Student: A tyrosine sits among acidic side chains at this site on the target, an SMI1 / KNR4 family protein from Streptococcus. The target's sequence is: MEQDIFGFEFPSFYHQFLLEWDEVDPYEIGDSGICLYAKEDLLERNETYQIEVDEPDFFMIGQEGDLAYFIKKNADDCIYENDLGALGSLEMQKVAATVYDFIDKVLEKRL

The starting design, a 75-residue minibinder, is: SALRELRATLRKALAHLHGIINRLQRKITEYVGAGDGSRLSLKIIRQLKSDLPRHKAKKAKTQRRIRAVEALIGN

How does it meet that tyrosine?

Tutor: The target's Y49 lies against binder I20, on helix 1, and hydrogen bonds with binder D51 and H55, on helix 2. Every structure and binding effect here is computed rather than measured. Each round compares a variant with the reference, the best design so far.

Student: Take R to Y at position 39 and H to E at 55, both on helix 2. Is binding tighter or looser?

Tutor: Far looser, by prediction. R39 forms a salt bridge with target E40, while H55 touches target Y49, D66 and L84. The variant cannot be placed reliably. Losing a positive charge and adding a negative one probably suits this acidic surface poorly, but neither edit is isolated.

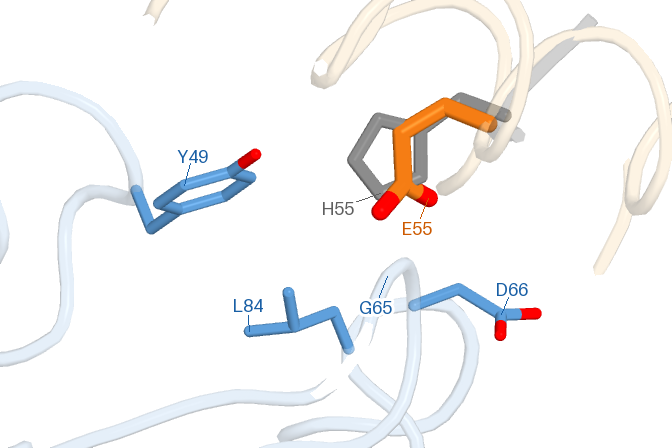
H to E at 55, overlaid on the earlier pose near target Y49, D66 and L84, with the old side chain gray, the new orange and target residues blue. Here and below, any dashes link polar atoms that lie close in one sampled model; the description keeps to bonds found in a majority of the models.

Student: Would L to K at 48 with R to T at 54, on helix 2, outcompete the reference?

Tutor: No, it is predicted to lose. L48 only grazes the target. K48 bonds with target E44 and T48 but sits near the like charge of target R45. T54 keeps the arginine's contact with target G65 and adds D66. Elsewhere, binder K27 and Q47 lose their packing. Repulsion may outweigh the gains, though either edit could be responsible.

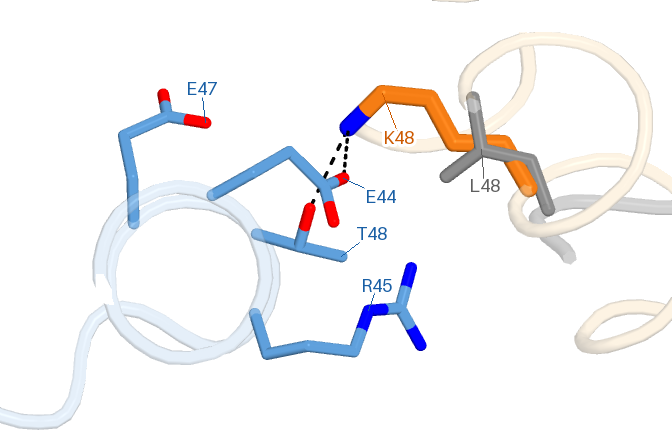
L to K at 48, with target E44, R45 and T48.

Student: What would R to M at 23, on helix 1, do to binding strength?

Tutor: Probably weaken it greatly, the prediction says. R23 pairs with target E47 and rests against T48 and Q50. Methionine is long but uncharged, so the missing salt bridge is a likely cause, although there is no dependable model of this complex.

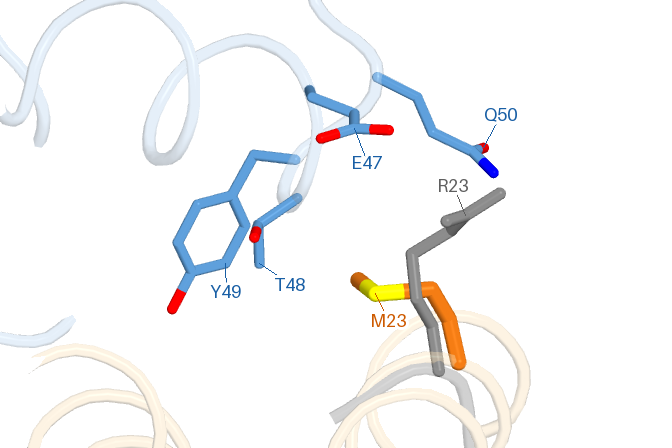
R to M at 23, with target E47, T48 and Q50.

Student: After L to F at 40 and D to R at 51, on helix 2, does the binder attach better?

Tutor: No, it is expected to attach far less well. L40 just brushes target E40 and D41, whereas D51 pairs with target R45 and hydrogen bonds to Y49 and Q63. The new arrangement is uncertain. Arginine facing arginine would plausibly repel, and the bulkier phenylalanine may also contribute.

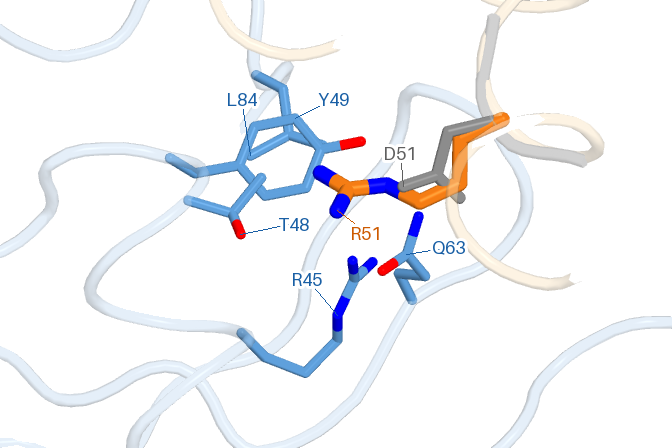
D to R at 51, overlaid on the earlier pose near target R45, Y49 and Q63.

Student: Is it tighter or looser with K to E at 43 and I to T at 44, on the same helix?

Tutor: Much looser in the prediction, with no trustworthy placement. K43 bridges to target E40 and D41 and bonds to the V24 backbone, while I44 leans on target E44. Glutamate at 43 would presumably turn attraction into repulsion, but the threonine's share is unknown.

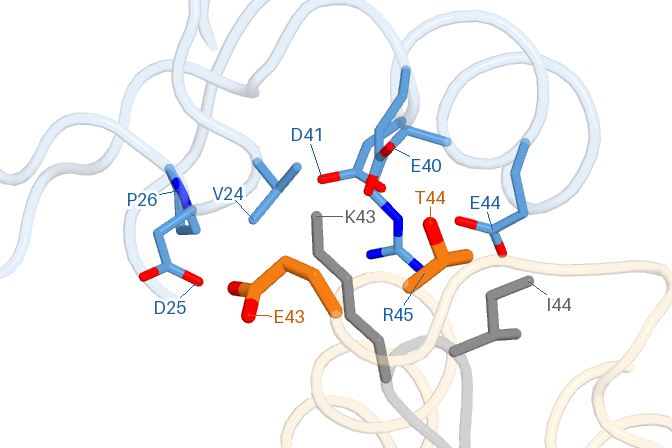
K to E at 43 and I to T at 44, overlaid on the earlier pose near target V24, E40, D41 and E44.

Student: Would K to H at 43 with H to M at 55 beat the reference?

Tutor: No, it is predicted to lose heavily, and its contacts are unresolved. Histidine is shorter than lysine and mostly neutral, so probably a poor partner for target E40 and D41. Methionine would give up the hydrogen bond to target Y49. This round alone cannot separate the two.

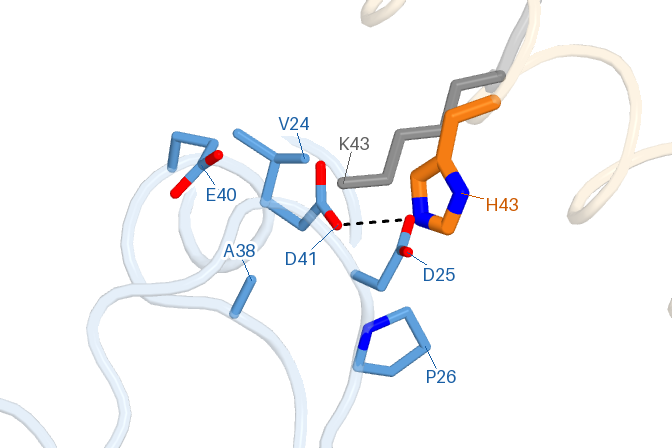
K to H at 43, with target V24, E40 and D41.

Student: What should I expect from R to Q at 23?

Tutor: Much weaker predicted binding. Glutamine hardly reaches target E47, T48 and Q50, all of which arginine engages. Since methionine also fares badly, the position seems to need reach and positive charge together.

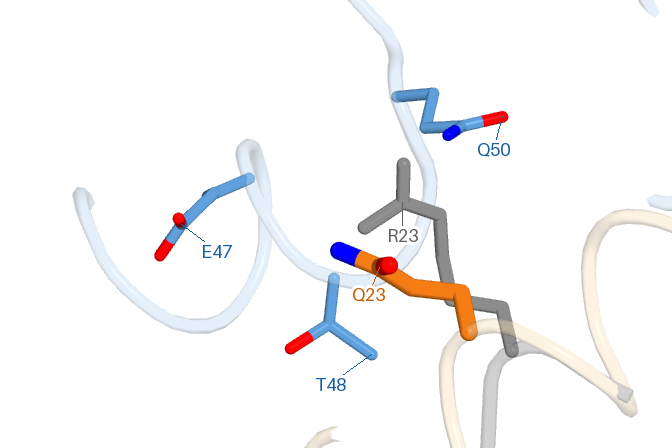
R to Q at 23, with target E47, T48 and Q50.

Student: Does L to F at 48 improve attachment?

Tutor: No, modelled attachment is far poorer. Leucine only skims target E44, R45 and T48, and the variant has no reliable position, so the contacts don't explain it. Perhaps there is too little room for a ring.

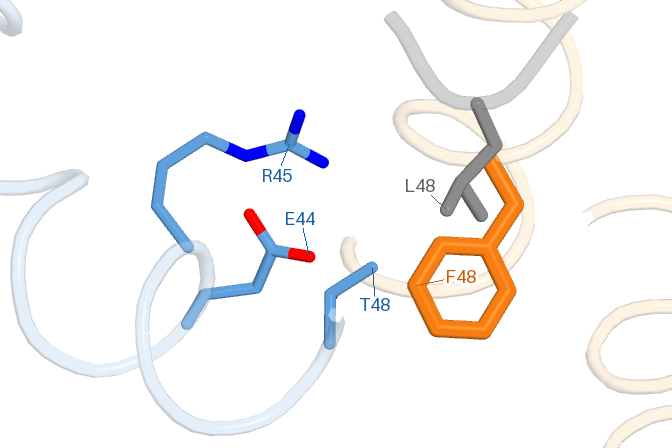
L to F at 48, with target E44, R45 and T48.

Student: Does D to K at 51 tighten or loosen binding?

Tutor: It loosens predicted binding sharply, leaving no convincing bound arrangement. Lysine would offer target R45 a like charge where aspartate offers a salt bridge, and could disturb the bonds to target Y49 and Q63. That fits the earlier variant with arginine here.

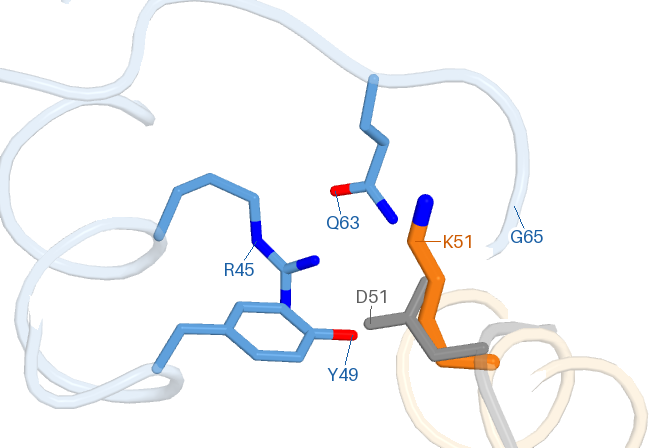
D to K at 51, overlaid on the earlier pose near target R45, Y49 and Q63.

Student: Would R to A at 54 outcompete the reference?

Tutor: Yes, by a wide predicted margin, and it becomes the reference. Arginine touches target G65 without forming a salt bridge. Alanine fits against both G65 and D66 in that loop, and binder D51 now packs against target Y49. A small side chain may let the helix settle closer. Threonine makes the same loop contacts, so the lysine at 48 may explain that earlier loss.

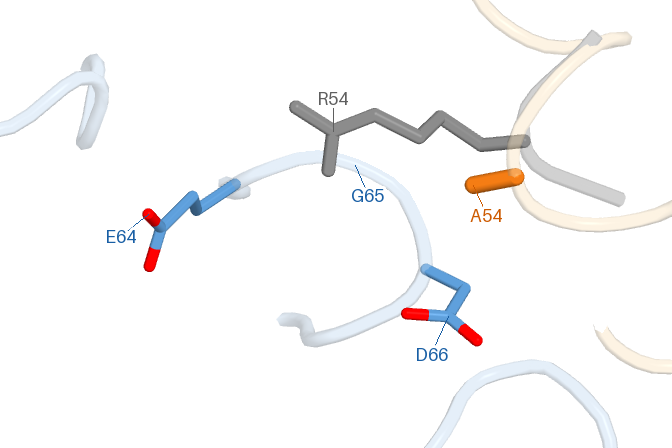
R to A at 54, with target E64, G65 and D66.

Student: With A54 kept, what would L to T at 17, on helix 1, and K to A at 58, on helix 2, do?

Tutor: Probably strengthen binding, as computed, and both edits carry forward. Either residue at 17 only grazes target G85, and A58 gives up salt bridges to target D66 and D83. However, binder H16 and R23 gain hydrogen bonds to the backbones of target L84 and E47, respectively, and binder I20 gains packing against L84. Better overall seating may repay the lost bridges, but neither edit can take sole credit.

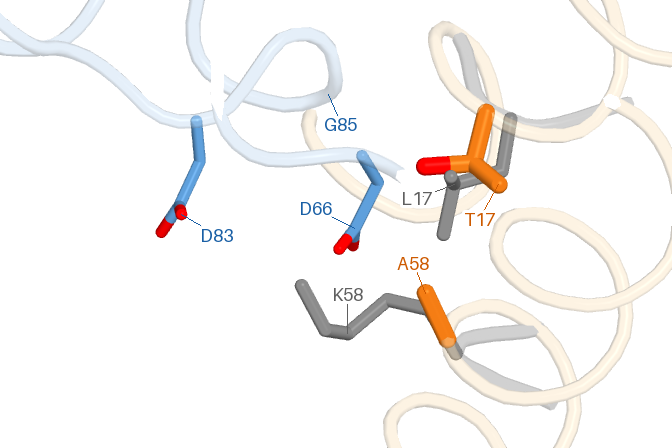
K to A at 58 and L to T at 17, with target D66, D83 and G85.

Student: Does it attach better after K to R at 61, further along helix 2?

Tutor: No, about as before in the model, so the reference stands. Lysine has no steady contact, while arginine bridges to target D66. A peripheral salt bridge may gain little over leaving both charges in water.

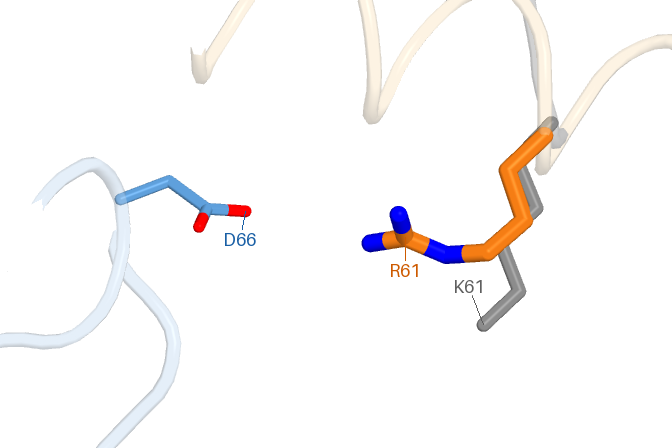
K to R at 61, with target D66.

Student: Tighter or looser with I to W at 20 and R to N at 39?

Tutor: Far looser, as predicted. I20 packs against target Y49 and L84. Tryptophan keeps the Y49 contact and hydrogen bonds to the L84 backbone, while binder H16 loses its bond there. N39 gives up arginine's contacts with target V24 and E40. Crowding, the lost salt bridge or both could be responsible.

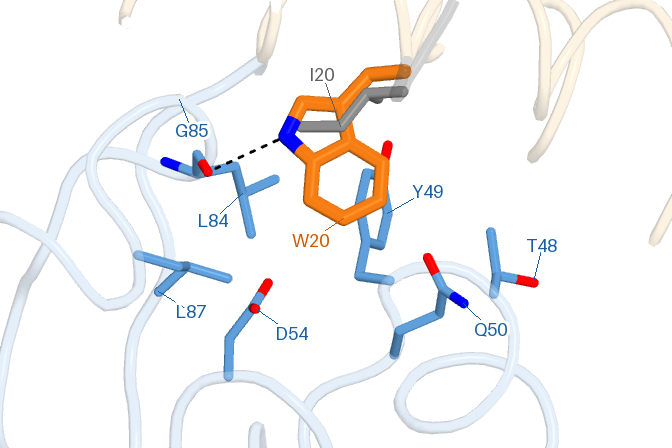
I to W at 20, with target Y49, L84 and G85.

Student: Would H to M at 55 win on its own?

Tutor: Plausibly not; they look evenly matched in the prediction, so H55 stays. Methionine loses target Y49 but still packs against D66 and L84. Binder A58 gains packing against D66, and binder H16 switches its hydrogen bond from target L84 to target D54. This points to histidine at 43 as the problem in the earlier pairing, though the reference has since changed.

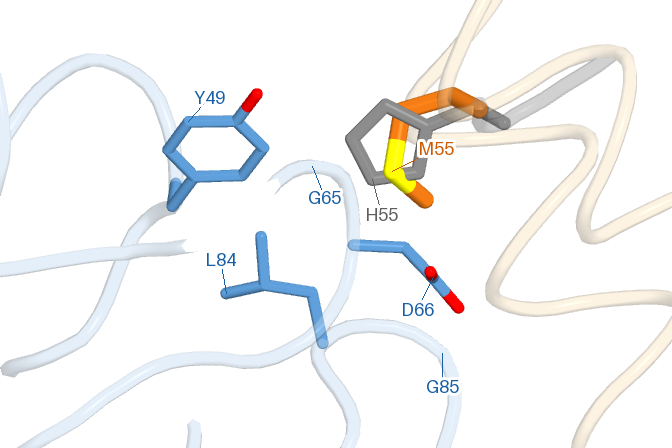
H to M at 55, with target Y49, D66 and L84.

Student: What would A to I at 13, on helix 1, and I to R at 44 do to binding?

Tutor: They are expected to strengthen it, making this the new reference. A13 scarcely reaches target G85, whereas isoleucine packs against target A86 and L90. R44 keeps the contact with target E44, adding a salt bridge to D41 and a hydrogen bond to the E40 backbone. Binder H16 again trades target L84 for D54. A nonpolar side chain meets a nonpolar patch and a positive one meets acids, so either or both may help.

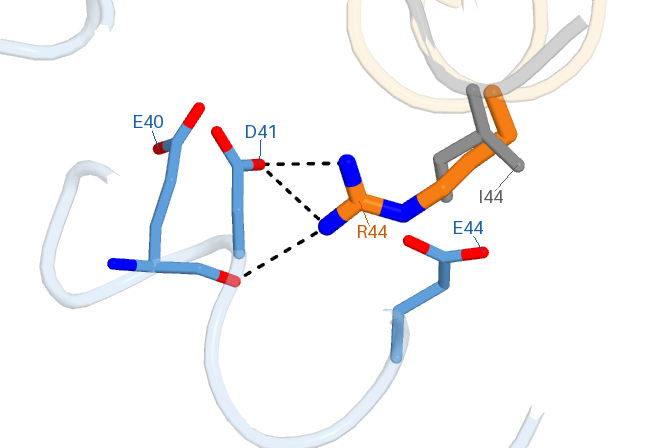
I to R at 44, with target E40, D41 and E44.

Student: Is attachment better after R to K at 11, on helix 1, with K to R at 61?

Tutor: No, it is predicted to be about the same, and neither edit is kept. Neither residue at 11 has a steady target contact. R61 again pairs with target D66 without evident benefit.

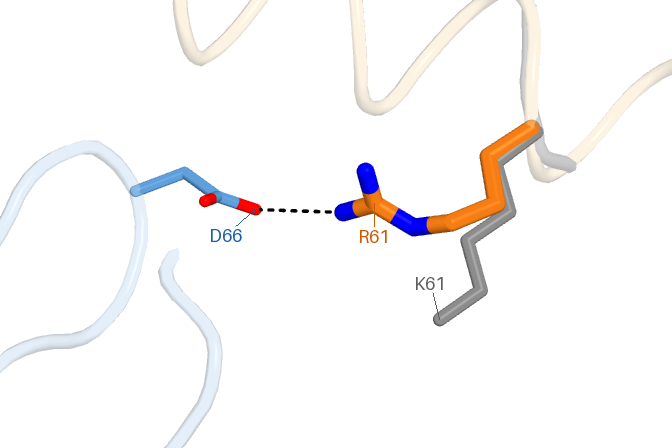
K to R at 61, shown beside target D66.

Student: Which design is best overall?

Tutor: The one carrying I13, T17, R44, A54 and A58. It is predicted to bind far better than the start, with a confidently modelled interface. Its sequence is: SALRELRATLRKILAHTHGIINRLQRKITEYVGAGDGSRLSLKRIRQLKSDLPAHKAAKAKTQRRIRAVEALIGN

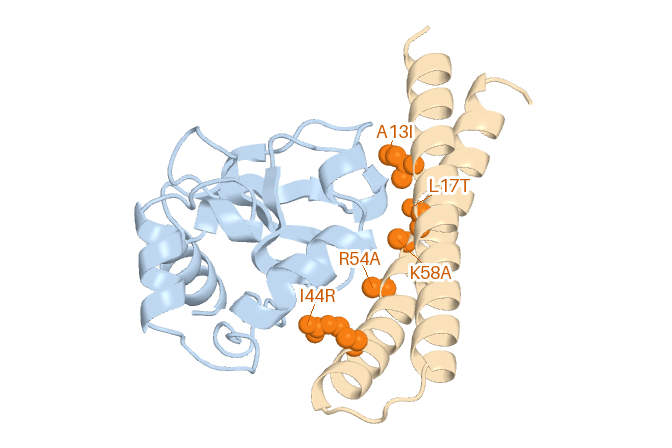
The whole final complex, with the target pale blue, the binder pale orange and side chains that differ from the start as orange spheres.

Student: So what does this target want from a binder?

Tutor: The predictions favor long, positive side chains along the target's acidic helix: binder R23 and K27 at target E47, and binder R39, K43 and R44 around target E40 and D41. Target R45 calls for the opposite charge, supplied by binder D51. They also favor nonpolar packing from binder I13 and I20, a small residue at 54, and histidine or methionine at 55. Single edits support the choices at 23, 51, 54 and 55; the rest lean on paired edits or contacts.

They argue against neutralizing 23, making 51 positive or putting phenylalanine at 48, and, less certainly, against removing the charge at 39 or 43 or enlarging 20. Salt bridges to target D66 appear dispensable, and a close fit against that loop seems to matter more.